The target was bacterial small ribosomal subunit protein bS6.

Target sequence: MASSYRAIVVLNPTLGDEGLTALTDSIKAKVESSATIDSLDVLGMKQLAYEIEDQRNGYYVQINFTAEGDFPSELERVLNITDGVLRYLVVRIGE

Starting antibody Fv, numbered sequentially along each chain: VH: QITLKESGPTLVKPTQTLTLTCTFSGFSLSTSRYGVSWIRQPPGKALEWLASIGSSDSPYYNPSLKSRLTVTKDTSKNQVVLTMTNMDPVDTATYYCARFRRYGFDYWGQGTLVTVSS VL: DIQMTQSPSSLSTSVGDRVTITCRASQDIIFNFAWYQQKPGKAPKLLIYDQKRLQSGVASRFSGSGSGTDFTFTISSLQPEDVATYFCQQGSANSVTFGQGTKLEIK

Predicted starting complex, target first:
Amino acid sequence: MASSYRAIVVLNPTLGDEGLTALTDSIKAKVESSATIDSLDVLGMKQLAYEIEDQRNGYYVQINFTAEGDFPSELERVLNITDGVLRYLVVRIGE
Amino acid sequence: QITLKESGPTLVKPTQTLTLTCTFSGFSLSTSRYGVSWIRQPPGKALEWLASIGSSDSPYYNPSLKSRLTVTKDTSKNQVVLTMTNMDPVDTATYYCARFRRYGFDYWGQGTLVTVSS
Amino acid sequence: DIQMTQSPSSLSTSVGDRVTITCRASQDIIFNFAWYQQKPGKAPKLLIYDQKRLQSGVASRFSGSGSGTDFTFTISSLQPEDVATYFCQQGSANSVTFGQGTKLEIK
């Protein structure tokens, strides 16, 4: 019933250190509300393949989690409308 | 409605400089959403990315060809120009310009075959 | 530089069959993975972007999956018009590598 997933989320560096921490914590709380976090890794500032919203860099957060089938789609929906999120991808990983 | 078209010479001699123009319509490089890339395909072989340019004036180049490539843009004319120096017969290929958005090339020109021969 | 290795290099199967093509990258790919269809004499057509997302106007029988270094492209039920070469791509504006392609034929 539950599967393993990976969320990769790129945050806007103009949020500053406090803003990046707050948004990371907010996303973590959203995942914890409906899934089990297996790991959360702040990968840090990385150069984007091209500019997104006039940013050449993004702040990368990776969250591995275990969830029921509909939560990953809900997470993508929430991320799509979340201020400060430049890019996101949620994929199913191994069983 | 979105179109791209490559124009320029179809025959170039070895050592000469190739100049190709991509003329596009239906979108603009003035926004951070879109860009144009040059990609070539030698007959019967894989695609090879050459260069990209977006809303920034800082183009990106294939590192193995960087010393030979220049890309410029004219956003008022919806044009991107590729210059490739010191052409060689191995550079014979179909040259495409393509639009990128969200990390894919969603619209392509028809391509222009450039033959490098004496 | 990231190398992309596709399997198989060619494939012959029947209308209605499920088709699976794989790409392996020499390094982890976080974003910027796509699949294209190319017919002889034509420019490539984008089918799948960001590993799994279906491009607008592309039939729902096409799908993509995978993460890390292993990526899979699937045609759920092969149609006659799907005869083409298919390739994967990693990267976007500033470091792009294409797979060598898989030629798909109907037997």
């Amino acid at each position: 019933m539950a599967s393993s997933y990976r969320a990769i989320v790129v945050l806007n560096p103009t949020l500053g250190d406090e803003g990046l921490t707050a948004l990371t914590d907010s996303i973590k709380a959203k995942v914890e509300s409906s899934a089990t976090i297996d790991s959360l890794d702040v990968l840090g500032m990385k150069q984007l393949a091209y500019e997104i919203e006039d940013q050449r860099n993004g702040y990368y957060v990776q969250i591995n989690f275990t969830a029921e089938g509909d939560f990953p789609s809900e997470l993508e929906r929430v991320l799509n409308i979340t201020d400060g999120v430049l890019r996101y991808l949620v994929v199913r990983i191994g069983e | 409605q979105i179109t791209l078209k490559e124009s320029g010479p179809t025959l170039v001699k070895p050592t000469q400089t190739l100049t190709l123009t991509c003329t596009f319509s239906g979108f603009s490089l003035s926004t951070s959403r879109y860009g144009v890339s040059w990609i070539r395909q030698p007959p019967g072989k894989a695609l090879e990315w050459l260069a990209s340019i977006g809303s920034s004036d800082s183009p990106y180049y294939n590192p193995s060809l960087k010393s030979r490539l220049t890309v410029t843009k004219d956003t008022s004319k919806n044009q991107v120009v590729l210059t490739m120096t010191n052409m060689d017969p191995v550079d014979t290929a179909t040259y495409y310009c393509a639009r990128f958005r969200r990390y894919g090339f969603d619209y392509w020109g028809q391509g222009t075959l450039v033959t490098v021969s004496s | 530089d990231i190398q992309m290795t596709q399997s198989p290099s060619s494939l012959s199967t029947s209308v209605g069959d499920r088709v699976t093509i794989t790409c392996r990258a020499s390094q982890d790919i976080i974003f910027n993975f796509a699949w294209y269809q190319q017919k002889p004499g034509k420019a490539p057509k984008l089918l799948i972007y960001d590993q799994k997302r279906l491009q607008s106007g592309v039939a729902s029988r096409f799908s993509g999956s995978g993460s890390g270094t292993d990526f899979t492209f699937t045609i759920s039920s092969l149609q006659p018009e799907d005869v083409a070469t298919y390739f994967c791509q990693q990267g976007s504006a500033n470091s792009v590598t294409f797979g060598q392609g898989t030629k798909l034929e109907i037997k």

All structures and effects on binding described here were computed, and none was tested experimentally.

## Candidate 1

The first candidate combined heavy-chain Y60D (CDR-H2) with light-chain F31M+A93E (CDR-L1, L3). Heavy-chain Y60 had no stable contact, while light-chain F31 lay against target I8, V10, Y60, R87 and L89, and A93 grazed target A49 and Y50. Predicted binding was essentially unchanged, so the starting design was kept. The new D60 and E93 formed salt bridges with target R56 and K46, respectively, and M31 exchanged target V10 for Y88. The exposed salt bridges may have barely repaid the cost of shedding water.

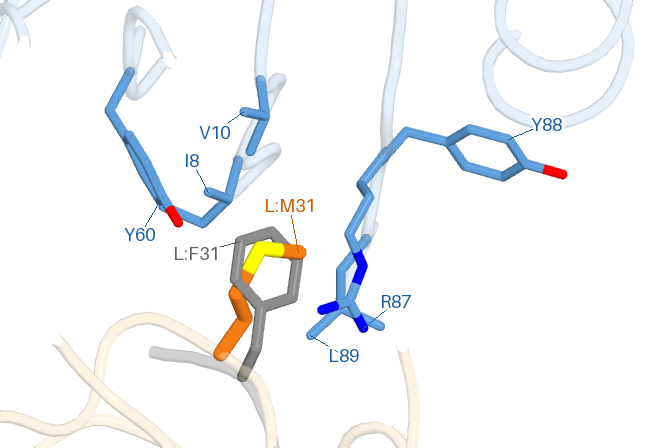
Light-chain F31M beside target I8, V10, Y60 and R87–L89, with the old side chain gray, the new one orange and target residues blue. Here and below, any dashes link polar atoms that lie close in one sampled model; some don't hold up in repeat predictions, and the text doesn't count them.

## Candidate 2

Heavy-chain R102T (CDR-H3) was tried with light-chain F31M+A93G. R102 had made a backbone hydrogen bond to target Y50. The calculation showed no clear preference, and the starting design remained. T102 kept that bond and rested against target Y50, I52 and R87, whereas M31 lacked the phenylalanine's contacts with target V10 and Y60. These changes may have offset each other.

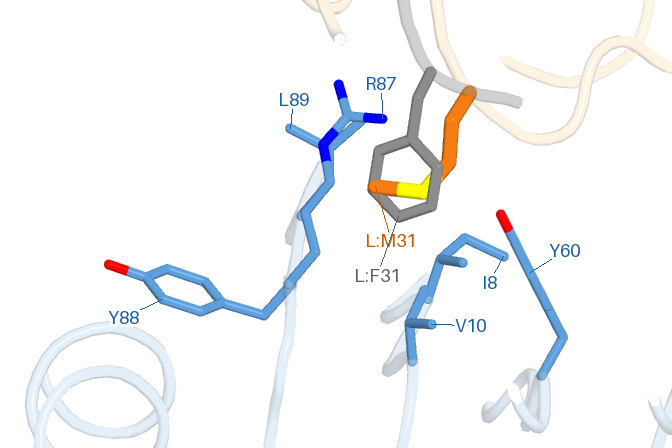
Light-chain F31M with target I8, V10, Y60 and R87–L89.

## Candidate 3

Heavy-chain S58E altered a CDR-H2 residue with no consistent partner, and light-chain I30L a CDR-L1 residue touching target I8. Expected affinity stayed about level, and neither mutation was retained. E58 met target R56 through packing and a backbone hydrogen bond, and L30 added target Y60, apparently to little effect.

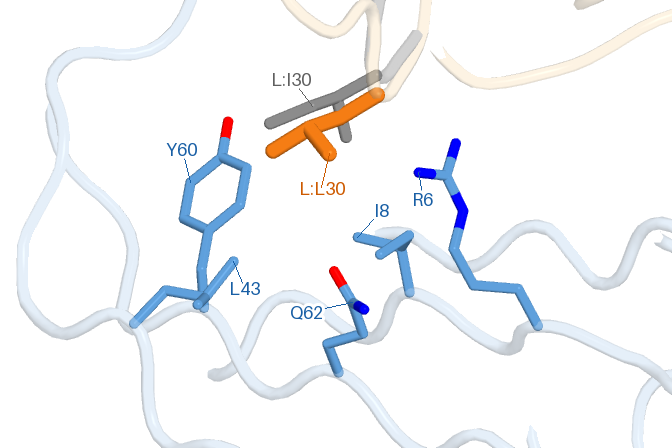
Light-chain I30L near target I8, L43 and Y60.

## Candidate 4

Heavy-chain S58E returned with light-chain I30L+N32E. In CDR-L1, N32 had hydrogen-bonded to target R87. The result was a predicted gain, making this the best design so far. Light-chain E32 formed a salt bridge with target R87, L30 shifted to target L43, K46 and Y60, and D28 paired with target R6. Heavy-chain E58 had no lasting contact. Only N32E distinguished this candidate from the previous one, suggesting that, in this background, the arginine preferred a carboxylate to a neutral amide.

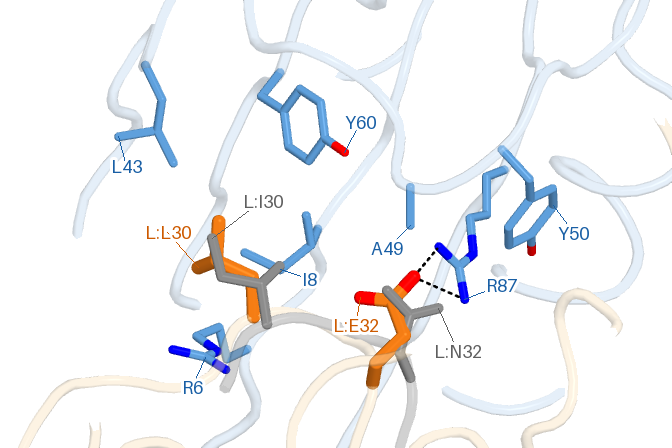
Light-chain I30L+N32E with target R6, I8, L43, Y60 and R87.

## Candidate 5

Heavy-chain R102S accompanied light-chain D50L+R53T (CDR-L2). R102 had contacted target Y50 while lying near the similarly charged target R87. D50 and R53 had formed salt bridges with target R87 and E76, respectively, and R53 also bonded to the target Y88 backbone. The calculation strongly disfavored the candidate. No reliable binding arrangement emerged, plausibly because both CDR-L2 charge pairs had been removed.

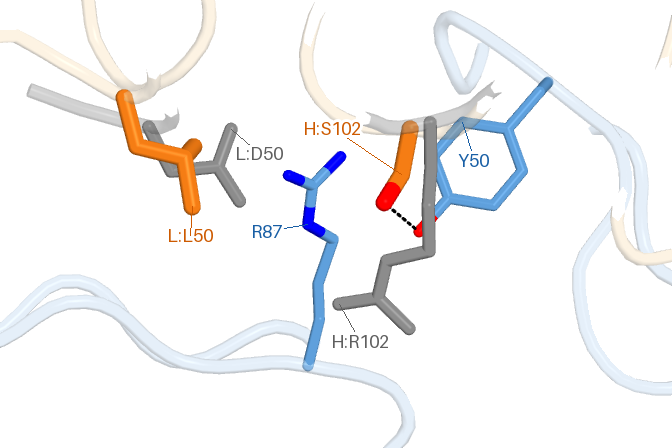
Heavy-chain R102S and light-chain D50L with target Y50 and R87.

## Candidate 6

Heavy-chain R102M, beside target Y50, was combined with light-chain Q51Y+N94R (CDR-L2, L3). Q51 had rested on target L89, and N94 had brushed target L48 and A49. By the model, this candidate was much less likely to bind. It could not be placed on the target with confidence, so no contacts explained the loss, although the larger light-chain side chains may have fitted poorly.

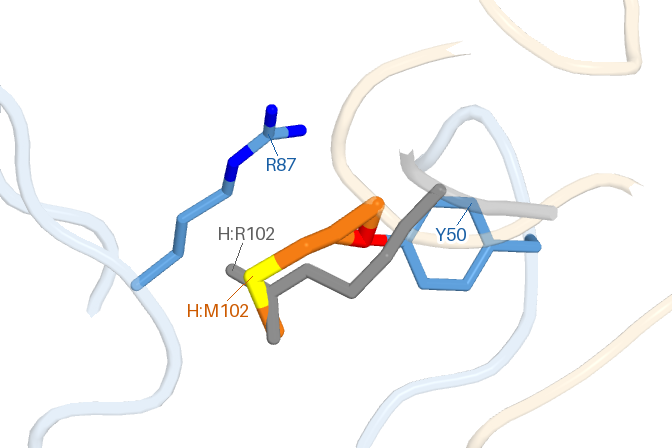
Heavy-chain R102M with target Y50 and R87.

## Candidate 7

The next mutations were heavy-chain F100L (CDR-H3) and light-chain D50S+A93K. F100 and A93 had lightly touched target Y50 and A49, respectively, while D50 paired with target R87. A large predicted loss followed, and the Fv's orientation became uncertain. As in candidate 5, removal of the light-chain D50 carboxylate was a plausible cause, though it was not isolated.

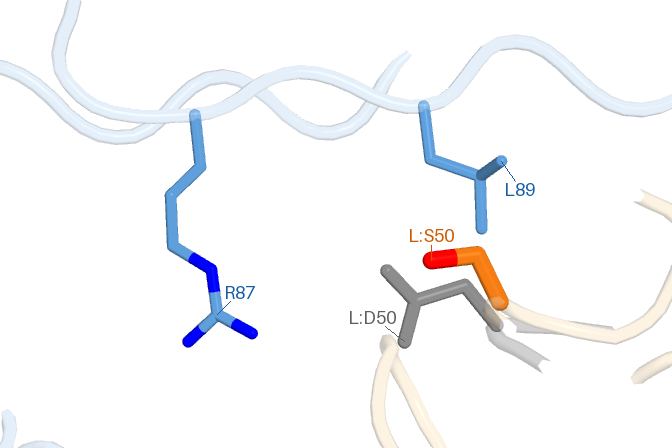
Light-chain D50S with target R87 and L89.

## Candidate 8

Heavy-chain Y60D+R102E replaced a tyrosine that grazed target Q47 and the arginine beside target Y50 and R87. The pair was expected to enhance affinity and was carried forward. E102 kept its packing against target Y50 and made a backbone hydrogen bond to it, D60 just reached target R56, and light-chain E32 gained target A49. Relief of repulsion from target R87 may have helped, although removing heavy-chain R102 had brought no net benefit in candidate 2.

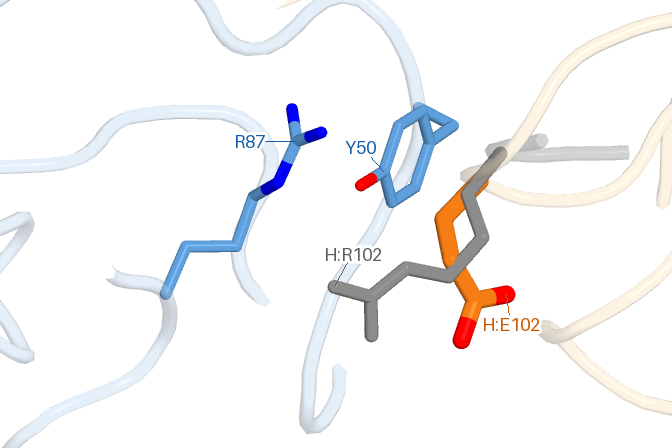
Heavy-chain R102E with target Y50 and R87.

## Candidate 9

Light-chain F31I+N94L+S95P changed CDR-L1 and CDR-L3. F31 had covered target I8, V10, Y60 and R87–L89, N94 had skimmed target Q47–A49, and S95 had no regular partner. The modelled interface improved, and this became the best design so far.

I31 retained target I8 and R87–L89, L94 settled against target A49, and P95 remained without a partner. Light-chain R53 lost its bond to target Y88, but heavy-chain D60 gained a salt bridge to target R56, and heavy-chain S56 and E102 gained hydrogen bonds to target E51 and R87. Nonpolar packing by leucine and stiffening of the loop by proline could both have contributed.

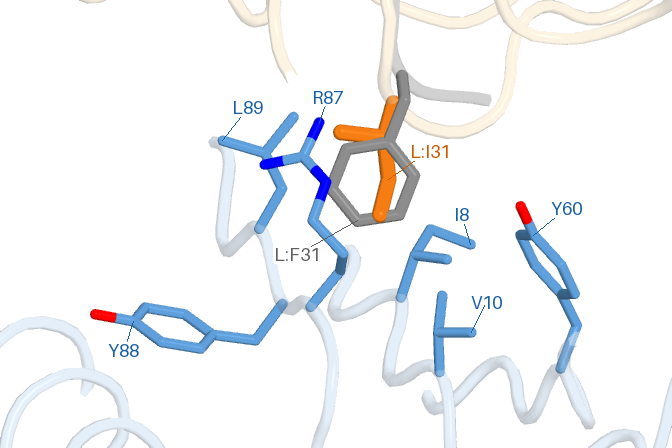
Light-chain F31I with target I8, V10, Y60 and R87–L89.

## Candidate 10

Heavy-chain F100M was paired with light-chain L30V+S92T. F100 had lain against target Y50, L30 had spanned target I8, L43, K46 and Y60, and S92 (CDR-L3) had brushed target Q47. The combination was expected to reduce affinity sharply. M100 contacted target A49 and Y50, but the shorter V30 missed target L43 and K46, and light-chain D28 and I29 lost their bonds to target R6. A loosened CDR-L1 was a likely contributor.

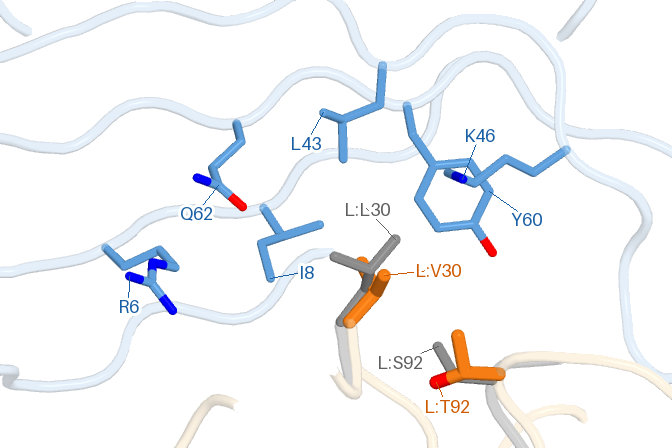
Light-chain L30V+S92T with target R6, I8, L43, K46 and Y60.

## Candidate 11

Heavy-chain E58W came with light-chain I29W+E32D (CDR-L1). E58 and I29 had made backbone hydrogen bonds to target R56 and R6, respectively, and E32 had engaged target Y50 and R87. The modelled interface deteriorated markedly. D32 preserved the salt bridge, but W58 scarcely reached target R56. W29 occupied target L43, K46 and Y60 while light-chain L30 lost most of its packing, suggesting that the bulky indole had displaced its neighbor.

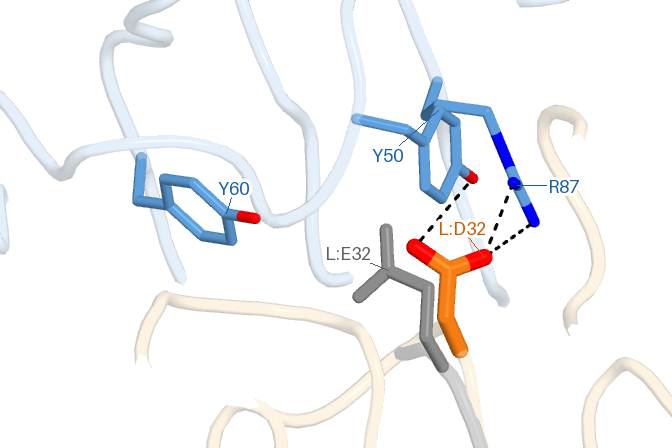
Light-chain E32D with target Y50, Y60 and R87.

## Candidate 12

Light-chain D28E+Q51L+R53V (CDR-L1, L2) altered the partners of target R6, L89 and E76, respectively. The predicted loss was large. E28 and L51 maintained their predecessors' contacts, whereas V53 lost the salt bridge to target E76 and found nothing in its place. That missing charge pair was the simplest explanation, though neighboring light-chain contacts also slipped.

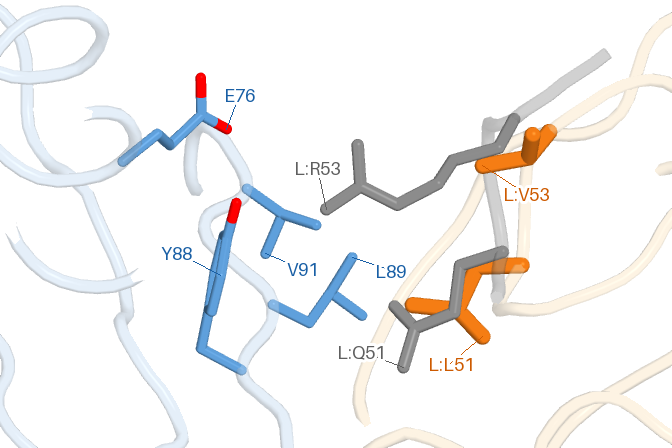
Light-chain Q51L+R53V with target E76, Y88, L89 and V91.

## Candidate 13

Heavy-chain G54Y+E102Y was introduced with light-chain I29L. G54 (CDR-H2) had hardly touched target E51, E102 had contacted target R87, and I29 had a backbone hydrogen bond to target R6. The calculation favored this candidate, and its mutations were retained.

Y54 lay against target Y50, E51 and R56 and hydrogen-bonded to the target A49 backbone. Y102 contacted target Y50 and R87, heavy-chain F100 added target A49, and L29 only grazed target R6. The aromatic rings probably filled space around the target loop, particularly where glycine had offered no side chain.

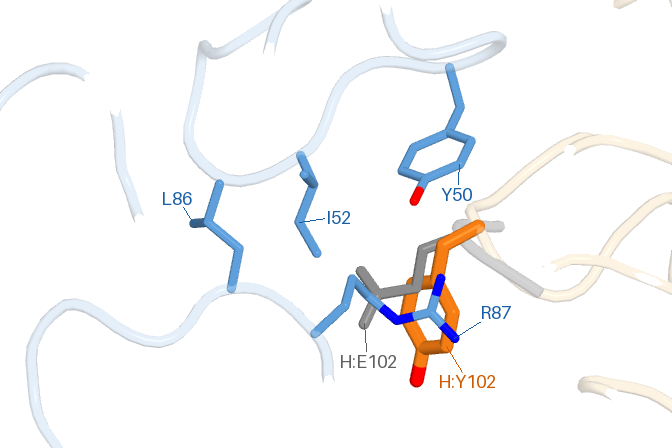
Heavy-chain E102Y with target Y50, I52, L86 and R87.

## Candidate 14

Heavy-chain Y54E+F100L replaced rings that contacted target A49 and Y50, and light-chain Q51R altered a partner of target L89. Binding became far less likely, by the model. E54 bonded to the backbone of target E51 but sat near its negative charge. L100 lost target A49, R51 kept target L89, and packing by heavy-chain Y102 and light-chain L30 diminished. Repulsion and reduced aromatic contact probably acted together.

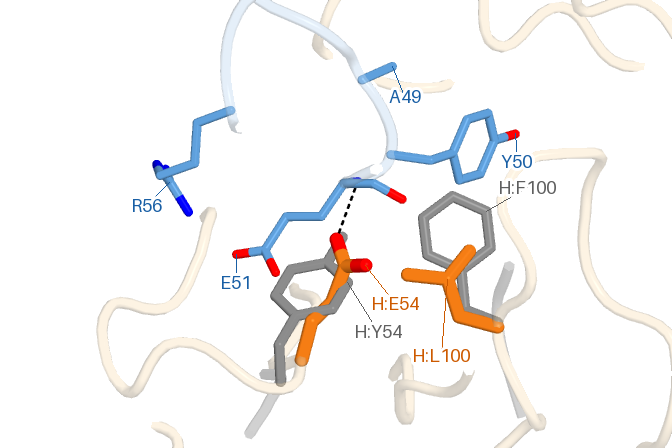
Heavy-chain Y54E+F100L with target A49, Y50, E51 and R56.

## Candidate 15

Heavy-chain F100L+Y102K was combined with light-chain K52I (CDR-L2). The two rings had together covered target A49, Y50 and R87, while K52 bonded to the target V90 backbone and touched target V91. The set was expected to reduce affinity. L100 lost target A49, and K102 left target Y50 for I52 and L86 while staying beside target R87. Light-chain I52 contacted target L89 and V91 without the backbone bond, and heavy-chain Y54 lost its bond to target A49. The new contacts apparently did not compensate.

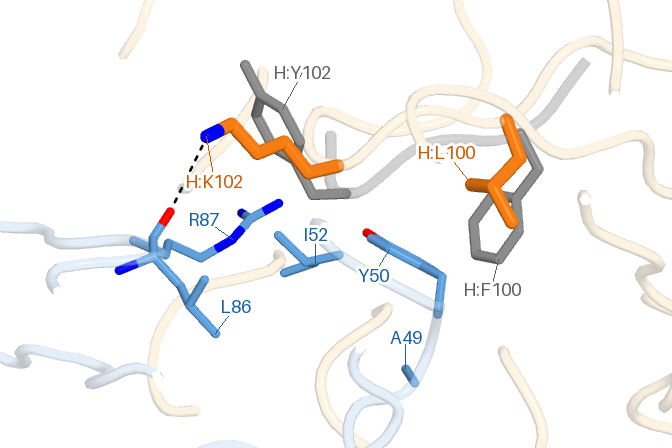
Heavy-chain F100L+Y102K with target A49, Y50, I52, L86 and R87.

## Candidate 16

Heavy-chain Y102F, beside target Y50 and R87, accompanied light-chain D28S+D50E. The aspartates had formed salt bridges with target R6 and R87, respectively. This candidate was heavily disfavored by the calculation. F102 preserved the ring contacts and E50 still paired with target R87, but S28 lost target R6, and light-chain I31 and E32 lost their packing and salt bridge to target R87. Besides the loss of an acid, the longer E50 may have disturbed the arrangement around that arginine.

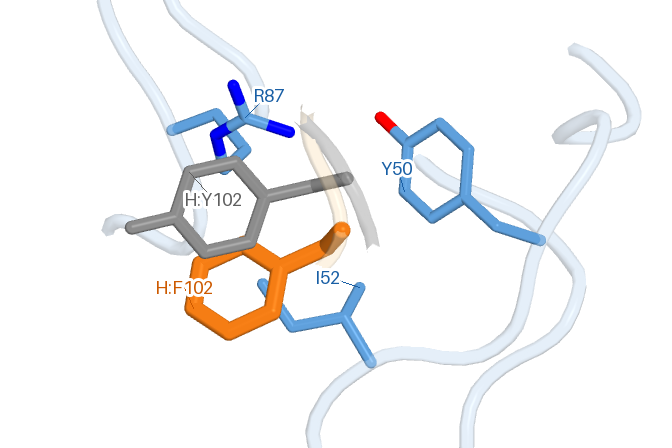
Heavy-chain Y102F with target Y50, I52 and R87.

## Candidate 17

Heavy-chain Y102K was tried with light-chain I31M+G91S. Y102 had contacted target Y50 and R87, I31 had covered target I8 and R87–L89, and G91 (CDR-L3) had skimmed target A49 and Y50. The model predicted a large loss. M31 and S91 kept similar contacts, but K102 had no stable partner and heavy-chain F100 lost target A49. As in candidate 15, exchanging a ring for a positive charge near target R87 was probably unfavorable.

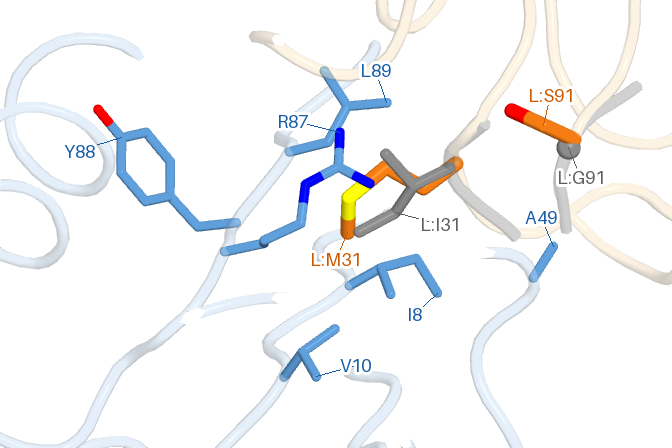
Light-chain I31M+G91S with target I8, V10, A49 and R87–L89.

## Final design and target preferences

Candidate 13 was the best overall, with a confidently modelled interface and a large predicted gain over the start. It carried heavy-chain G54Y+S58E+Y60D+R102Y and light-chain I29L+I30L+F31I+N32E+N94L+S95P.

Final sequence: VH: QITLKESGPTLVKPTQTLTLTCTFSGFSLSTSRYGVSWIRQPPGKALEWLASIYSSDEPDYNPSLKSRLTVTKDTSKNQVVLTMTNMDPVDTATYYCARFRYYGFDYWGQGTLVTVSS VL: DIQMTQSPSSLSTSVGDRVTITCRASQDLLIEFAWYQQKPGKAPKLLIYDQKRLQSGVASRFSGSGSGTDFTFTISSLQPEDVATYFCQQGSALPVTFGQGTKLEIK

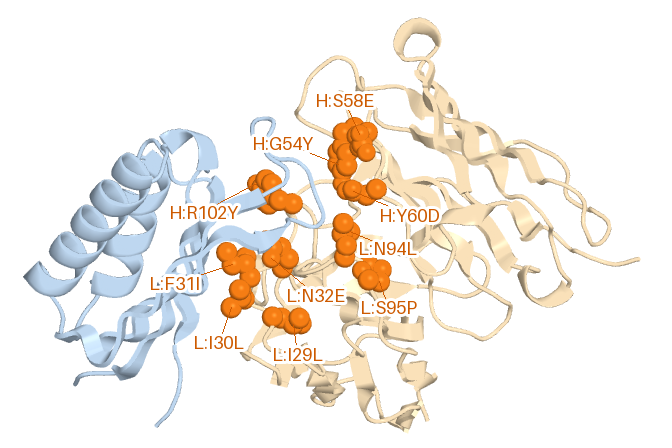
The final complex, with the target pale blue, the binder pale orange and side chains that differ from the start as orange spheres.

The predictions favored complementary charges, notably light-chain E32 and D50 around target R87. Light-chain D28 paired with target R6, light-chain R53 with E76 on a target helix, and heavy-chain D60 with target R56. Only N32E was isolated by a direct comparison, so the other preferences were inferred from grouped mutations.

On the target's strands, the calculation preferred aliphatic side chains of adequate reach: light-chain L30 over target I8, L43, K46 and Y60, and light-chain I31 over target I8 and R87–L89, with light-chain K52 bonding to the target V90 backbone. Around the target's A49–R56 loop, it preferred aromatic residues at heavy-chain 54, 100 and 102, with leucine at light-chain 94.

The predictions argued against removing the charges at light-chain 28, 50 or 53, shortening light-chain L30, or crowding it with tryptophan at position 29. They also disfavored candidates with an acid at heavy-chain 54 beside target E51, or a base at heavy-chain 102 beside target R87.